# A nanobody interface on a PepSY domain-containing protein

The target was a PepSY domain-containing protein from Enterobacterales: MKKVFLITALSLGIVATANAAYISGDYPVCISENAFDRLHTAASHDDKEAVAKLMQTECLFLKEGFPIEKVVSQGWTSGVAHVKVYVKGSGEIIDVWTNSENLKSGKK

The starting binder was a nanobody (VHH) of 116 residues: EVQLQASGGGLVQAGGSLRLSCAASRSIAGLFIVGWYRQAPGKQRELVASIIAQVRTKYPDSVKGRFAISRDNAENTVYLQMNSLKPEDTAVYYCNTVDGDGDSFWGQGTQVTVSS

This is the structural model for those sequences.
Amino acid sequence: MKKVFLITALSLGIVATANAAYISGDYPVCISENAFDRLHTAASHDDKEAVAKLMQTECLFLKEGFPIEKVVSQGWTSGVAHVKVYVKGSGEIIDVWTNSENLKSGKK
Amino acid sequence: EVQLQASGGGLVQAGGSLRLSCAASRSIAGLFIVGWYRQAPGKQRELVASIIAQVRTKYPDSVKGRFAISRDNAENTVYLQMNSLKPEDTAVYYCNTVDGDGDSFWGQGTQVTVSS
Repeated sequence: MKKVFLITALSLGIVATANAAYISGDYPVCISENAFDRLHTAASHDDKEAVAKLMQTECLFLKEGFPIEKVVSQGWTSGVAHVKVYVKGSGEIIDVWTNSENLKSGKK
Repeated sequence: EVQLQASGGGLVQAGGSLRLSCAASRSIAGLFIVGWYRQAPGKQRELVASIIAQVRTKYPDSVKGRFAISRDNAENTVYLQMNSLKPEDTAVYYCNTVDGDGDSFWGQGTQVTVSS
């Protein structure tokens, strides 16, 4: 079962390697910071209806390995990351907000 | 896998309207991107409209203000409302979805012809 959206306030000072960045798939992404904040608040209050609504509208899971084009910001204390993901089929680059733990760097 | 069936194309006079429909074989709730593309003879396929995560619409300048994309998750259907049609809108229109895995699925096209 994919992890429900409790952000641990623990920040790990991880130095990202120069390898390609990608989504881990264990956490949801949202298409705005506001949506991500609402998701976190709903999850922390066990508001299942609000969580379900957000996951059906502004938030979703991206699969392990979904490519990250750019890490815009990664809050070490907040545990929130803003990234741009690349969609191969459409060529679109989309801003998403997610847990910092959802960002991985891979070895080639 | 998502199978897509596009319909609603036809011949219309300039200034007229058409509504295209794209029925999906499974739930479209939770898809990352749904969209419409078009391809005129001898041209590359181009984006016409997209919905990102059900809420953020995107349009190229050539159709902005004239076209509107929408989705009905209960009917598993994506729509394209086309108003103020121009002869340069003549093309085959295709619907497309991208899931959370990044996989793209394309429907068969529907012909739209706008006469002057």

The target site centered on the strand residues Leu60, Leu62, Val85, Val87 and Ile94, with Phe66 from a loop. Ile31 and the helical Gln56, Thr57 and Glu58 lay to one side, and Lys63, Gly89 and Glu92 lined the rim. The nanobody's CDR1 met the hydrophobic center, CDR2 covered the Ile31 side, and CDR3 reached Lys63 and Gly89. Numbering is sequential along each chain and follows no antibody scheme.

All structures and outcomes here were computed, not measured, and real binding may differ. Each mutant was made from, and compared with, the best design up to that point, called the current lead.

## CDR1 and CDR3 around the hydrophobic center

The F32M substitution in CDR1 was strongly disfavored by the calculation. The binder's Phe32 had packed against the target's Leu60, Leu62, Phe66, Val85, Val87 and Ile94, whereas the mutant could not be placed with confidence. Methionine is also nonpolar, but it is narrow and flexible, so this patch probably needed the broad, rigid ring.

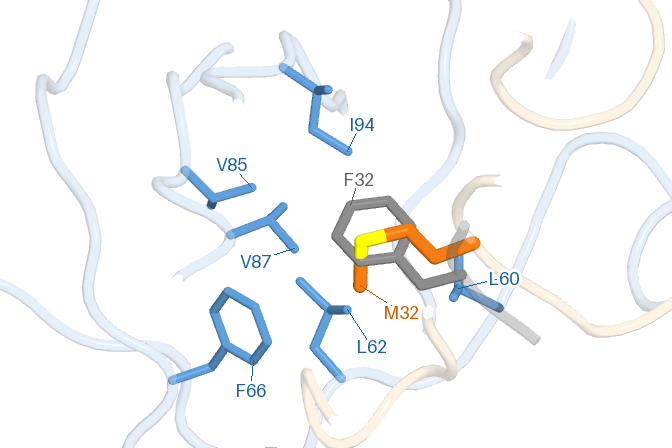
F32M among the target's Leu60, Leu62, Phe66, Val85, Val87 and Ile94, with the old side chain gray, the new one orange and target residues blue. Each close-up shows one of several predicted models, with close polar atoms joined by dashes; the discussion ignores those that don't recur across predictions.

G100F in CDR3 left the predicted affinity essentially unchanged. Phe100 kept the glycine's backbone hydrogen bond to the target's Lys63 and added packing on Leu60. However, the binder's Phe32 lost the target's Val85 and Ile94, and its Ile33 lost Val87. Gain and loss may have canceled, and the starting design remained the current lead.

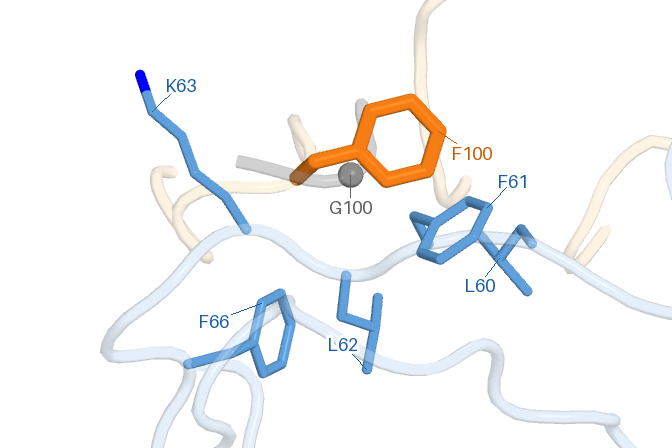
G100F beside the target's Leu60, Phe61, Leu62, Lys63 and Phe66.

G102F, further along CDR3, was predicted to impair binding. The binder's Gly102 had only grazed the target's Phe66, and the mutant had no reliable pose to inspect. A rigid ring may have been hard to accommodate here, and the substitution was dropped.

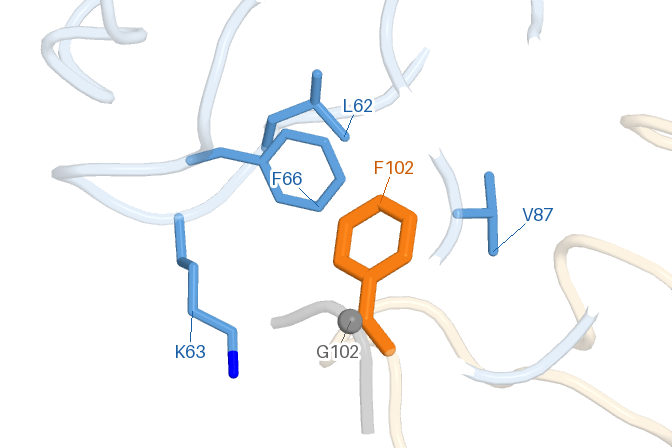
G102F near the target's Leu62, Lys63, Phe66 and Val87.

With D99Y, also in CDR3, the predicted affinity increased. The binder's Asp99 had made no consistent target contact, and Tyr99 merely brushed the target's Phe66, too little to explain the gain. Tyrosine may instead have supported the shape of the loop. This mutant became the current lead.

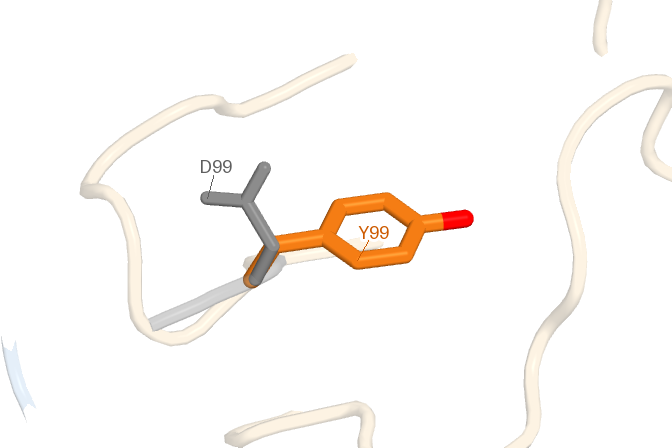
D99Y, with no target residue close enough to be drawn.

I33L in CDR1 was favored by the calculation and carried forward. The binder's Ile33 had packed on the target's Val87, Glu92 and Ile94, and Leu33 kept Val87 and Glu92. Meanwhile, the neighboring Phe32 gained the target's Val96. Leucine branches one carbon further from the backbone than isoleucine, which may have let the adjacent ring settle more fully.

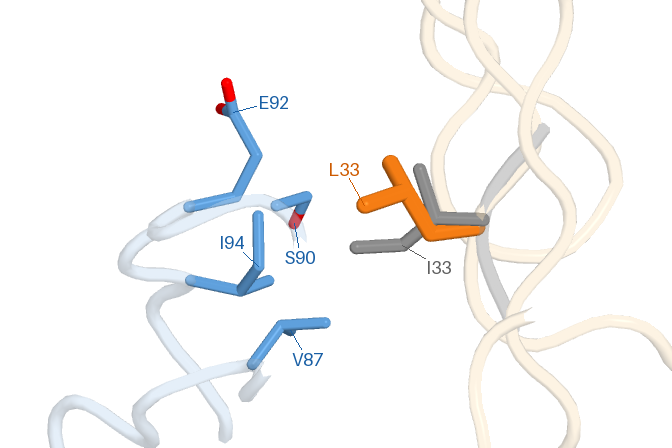
I33L beside the target's Val87, Ser90, Glu92 and Ile94.

Y99M was predicted to impair binding severely, so Tyr99 stayed. Met99 lost the faint contact with the target's Phe66, but the larger changes lay elsewhere. The binder's Phe32 lost the target's Val96, and the target's Glu92 lost its hydrogen bond from the binder's Tyr37 and its salt bridge with Lys58. New packing by the binder's Leu47, Val55 and Asp101 did not compensate. This pattern suggested that position 99 influenced how the whole binder sat.

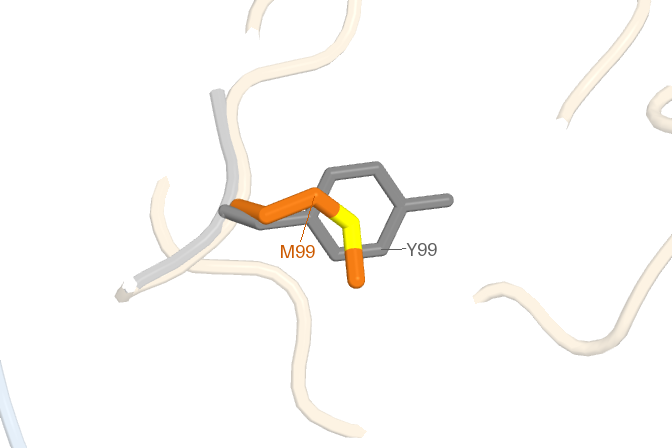
Y99M, with no target residue near enough to be shown.

## CDR2 at the helix and the middle of CDR3

A53I in CDR2 and G102M in CDR3, made together, were predicted to improve binding. The binder's Ala53 had packed on the target's Ile31 and Glu58, and the larger Ile53 also reached Cys59 and Leu60. Met102 packed on the target's Lys63, Gly65 and Phe66, where glycine had made only glancing contact. A flexible chain may have followed this loop more easily than the ring tried earlier. Both substitutions entered the current lead, although their contributions could not be separated.

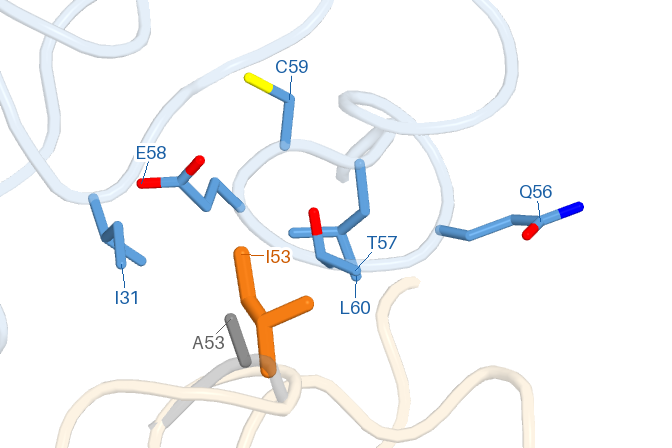
A53I beside the target's Ile31, Gln56, Thr57, Glu58, Cys59 and Leu60.

Y99E sharply decreased the predicted affinity and was discarded. Glu99 had no lasting target contact in place of the tyrosine's light touch on Phe66. The binder's Tyr37 again lost its hydrogen bond to the target's Glu92, while Met102 lost Lys63 and Trp106 lost Ser90. Charge alone was an unlikely explanation, because neutral methionine had also fared poorly. Aspartate, methionine and glutamate all lacked the bulky ring that may have braced CDR3.

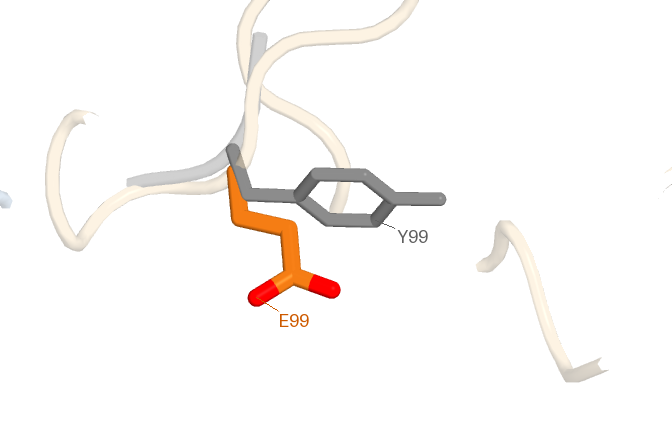
Y99E, with no target residue within drawing distance.

The CDR2 pair I53A and V55G was heavily disfavored by the calculation. Ala53 kept only the target's Ile31, and Gly55 gave up the valine's packing on Thr57. The pose shifted, bringing the binder's Ile52, Arg56 and Lys58 against the target's Glu92, with Arg56 forming a salt bridge. In exchange, the binder lost the hydrogen bonds from Tyr37 to Glu92 and from Gly100 to Lys63, as well as Gln54's packing on Thr57. Trimming both side chains probably loosened CDR2, though neither could be blamed alone. The current lead was retained.

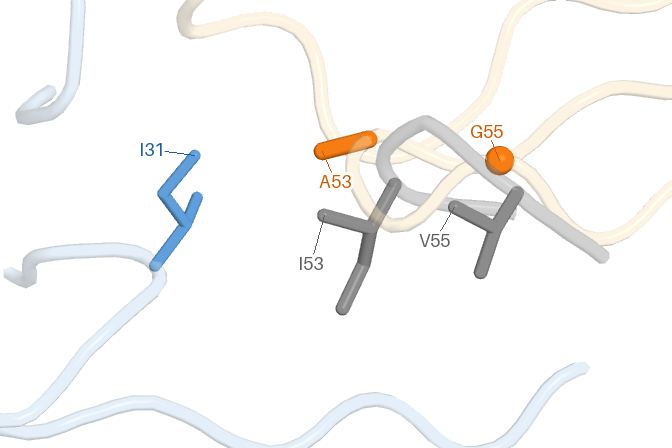
I53A and V55G near the target's Ile31, with the old binder laid onto the new pose.

D101Q in CDR3 caused a large decrease in predicted affinity and was not kept. The binder's Asp101 had packed against the target's Lys63, and the glutamine mutant gave no trustworthy pose. No salt bridge had been seen there, but a negative charge beside lysine may still have helped, as might a short side chain suited to the turn.

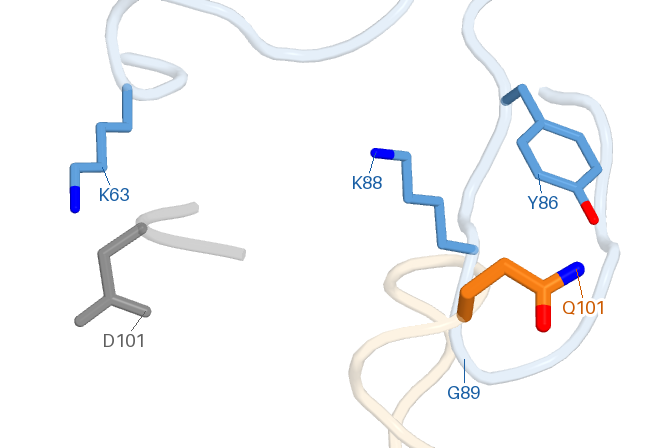
D101Q laid onto the earlier design's pose, near the target's Lys63, Tyr86, Lys88 and Gly89.

Q54N in CDR2 was predicted to impair binding, and Gln54 was retained. Asn54 preserved the packing and the backbone-to-backbone hydrogen bond with the target's Thr57, but lost the hydrogen bond to the backbone of the target's Gln56. Asparagine carries the same amide on a chain one carbon shorter, so it probably could not reach.

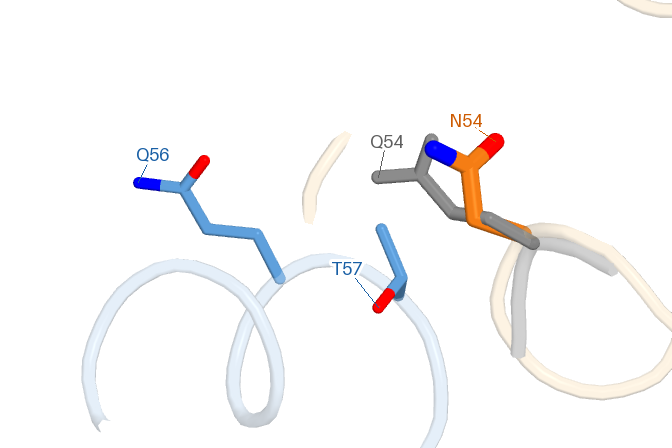
Q54N beside the target's Gln56 and Thr57.

## CDR3 at the Lys63 and Gly89 loops

G100A was favored by the calculation and became the current lead. The binder's Ala100 kept the backbone hydrogen bond to the target's Lys63 and added packing on Leu60 and Leu62. The methyl group apparently gained hydrophobic contact without the losses in CDR1 that had accompanied phenylalanine in the starting design. It may also have stiffened the loop.

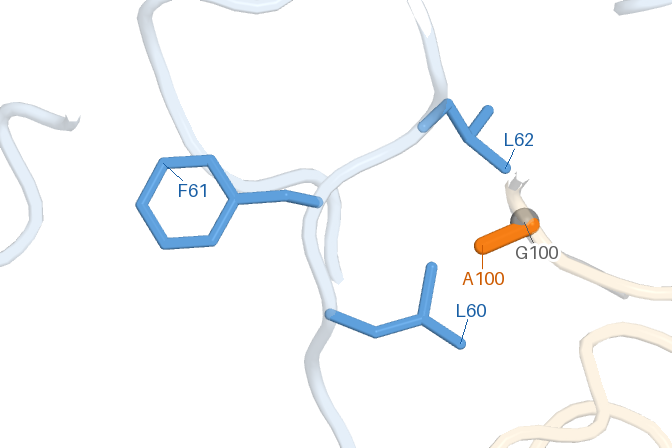
G100A beside the target's Leu60, Phe61 and Leu62.

With N96R at the base of CDR3, the predicted affinity decreased. The binder's Asn96 had scarcely met the target's Ser90. Arg96 formed a hydrogen bond to the backbone of the target's Lys88, but across the interface the binder's Ile52 lost the target's Ile31. The long side chain may have nudged the binder at a cost that outweighed the new bond, and Asn96 was kept.

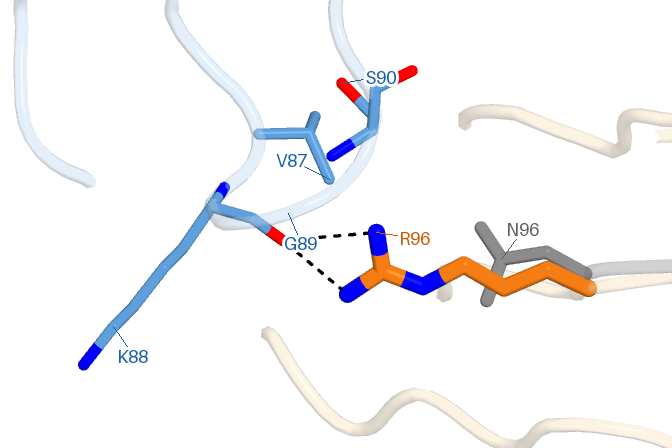
N96R near the target's Val87, Lys88, Gly89 and Ser90.

S104P in CDR3 was predicted to impair binding greatly and was set aside. Pro104 packed on the target's Lys88 and Gly89, where serine had only skimmed Gly89, and the binder's Leu47 and Ile53 also gained contacts. However, its Phe32 lost the target's Val96, Ile52 lost Ile31, and Gln54 lost its backbone bond to Thr57. Proline restricts the backbone and may have tilted the binder away from these contacts.

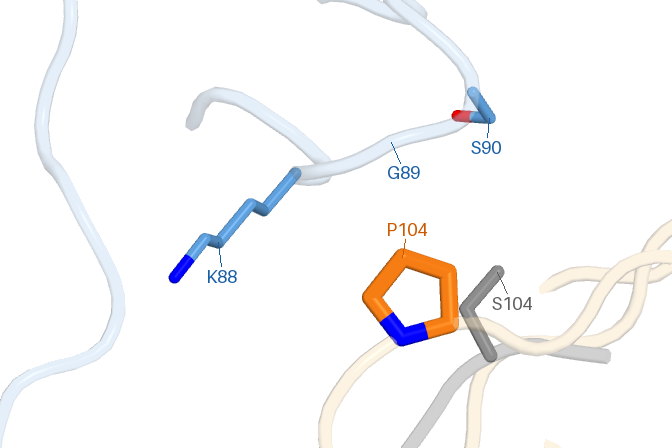
S104P beside the target's Lys88, Gly89 and Ser90.

## Across the three CDRs

R56K in CDR2 combined with A100W in CDR3 increased the predicted affinity, and both were carried forward. The binder's Lys56 kept the arginine's packing on the target's Ile31 and added a hydrogen bond to its backbone, as arginine had made in the starting design. Trp100 retained the backbone bond to the target's Lys63 and packed on that residue instead of Leu60 and Leu62. A flat indole can lie well along a lysine's aliphatic stem, but neither substitution was tested alone.

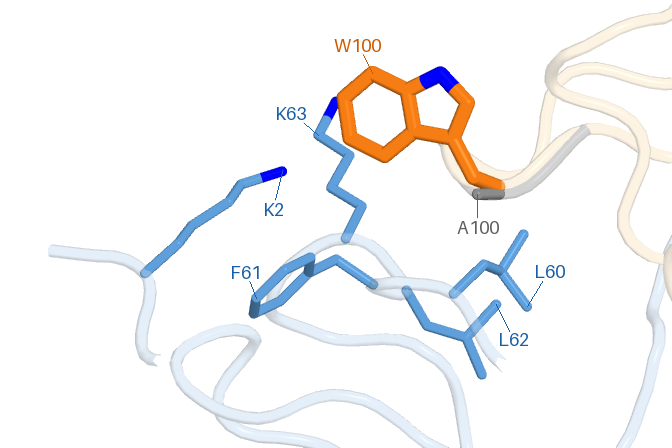
A100W near the target's Lys2, Leu60, Phe61, Leu62 and Lys63.

I53E in CDR2 was strongly disfavored by the calculation, leaving the current lead unchanged. The binder's Ile53 had packed on the target's Ile31, Glu58, Cys59 and Leu60, and the mutant could not be confidently positioned. A carboxylate there would probably have shed water to enter a largely nonpolar spot, while also facing the like charge of Glu58.

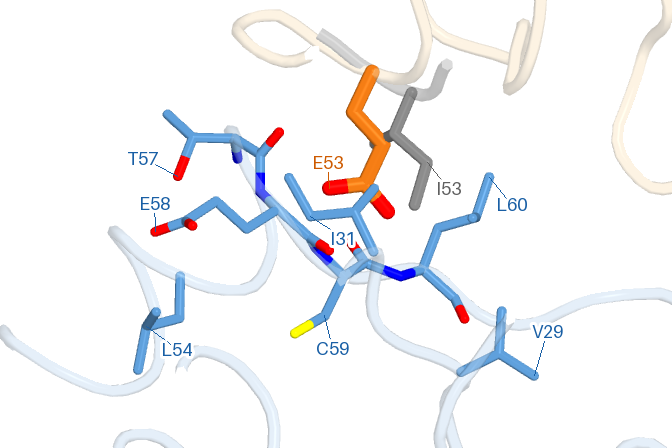
I53E laid onto the earlier design's pose, among the target's Val29, Ile31, Leu54, Thr57, Glu58, Cys59 and Leu60.

F32L in CDR1 together with Y99F in CDR3 produced a steep decrease in predicted affinity, and neither was kept. The binder's Leu32 held the target's Leu62, Phe66 and Ile94 but lost Leu60, Val85, Val87 and Val96. Phe99 brushed Phe66 just as tyrosine had. The binder's Leu33 lost the target's Val87 and Ile94, and Met102 lost Lys63, although Ser104 gained a hydrogen bond to the backbone of Gly89. The reduced packing at position 32 echoed the poor F32M result, but loss of the tyrosine hydroxyl could also have contributed.

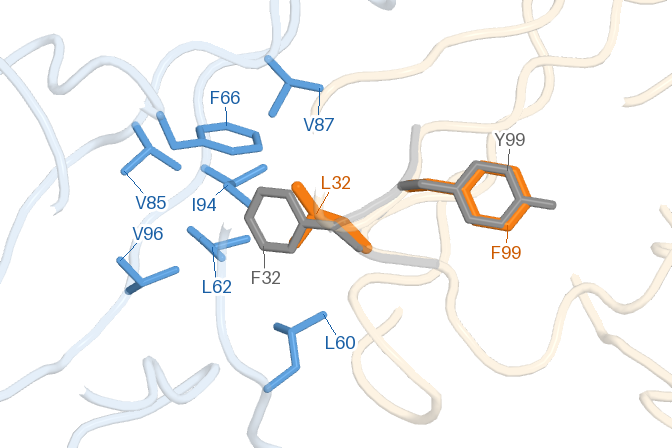
F32L and Y99F, with the target's Leu60, Leu62, Phe66, Val85, Val87, Ile94 and Val96.

## The assembled interface

The best design carried I33L, A53I, R56K, D99Y, G100W and G102M. It had a confidently modeled interface and was predicted to bind far better than the start.

Its sequence was: EVQLQASGGGLVQAGGSLRLSCAASRSIAGLFLVGWYRQAPGKQRELVASIIIQVKTKYPDSVKGRFAISRDNAENTVYLQMNSLKPEDTAVYYCNTVYWDMDSFWGQGTQVTVSS

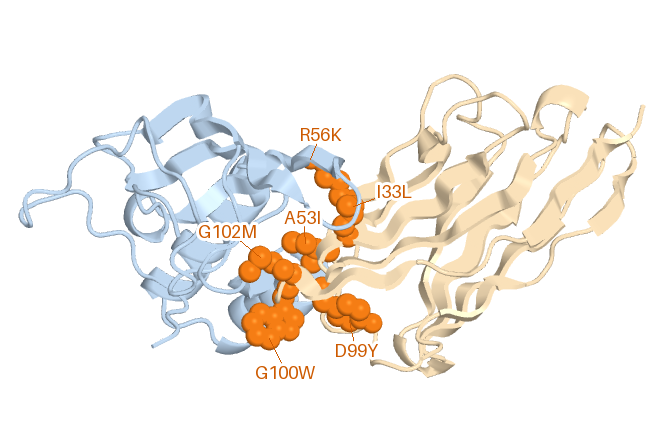
The final complex, with the target pale blue, the binder pale orange and side chains differing from the start as orange spheres.

The predictions favored phenylalanine at binder position 32, spanning the target's hydrophobic center, with leucine beside it at 33. In CDR2, they favored a nonpolar side chain at 53 and a glutamine at 54 against the target's helix. The best design paired Ile53 with Val55 and with Lys56, which bonded to the backbone of the target's Ile31.

In CDR3, the predictions favored tyrosine at 99, despite its minimal target contact, and aspartate at 101. Position 100 kept its backbone bond to the target's Lys63 with every side chain tried. Alanine was favored there on its own, whereas Trp100 and Met102 were each favored only as part of a pair. The framework's Tyr37 also bonded to the target's Glu92, a contact lost in several disfavored mutants.

The calculations argued against replacing the ring at 32 or 99 with a flexible chain, placing a negative charge at 53, trimming 53 and 55 together, and shortening 54. They also disfavored arginine at 96, glutamine at 101, phenylalanine at 102 and proline at 104. On this target, new contacts at the rim tended to be favored only when the existing hydrophobic packing survived.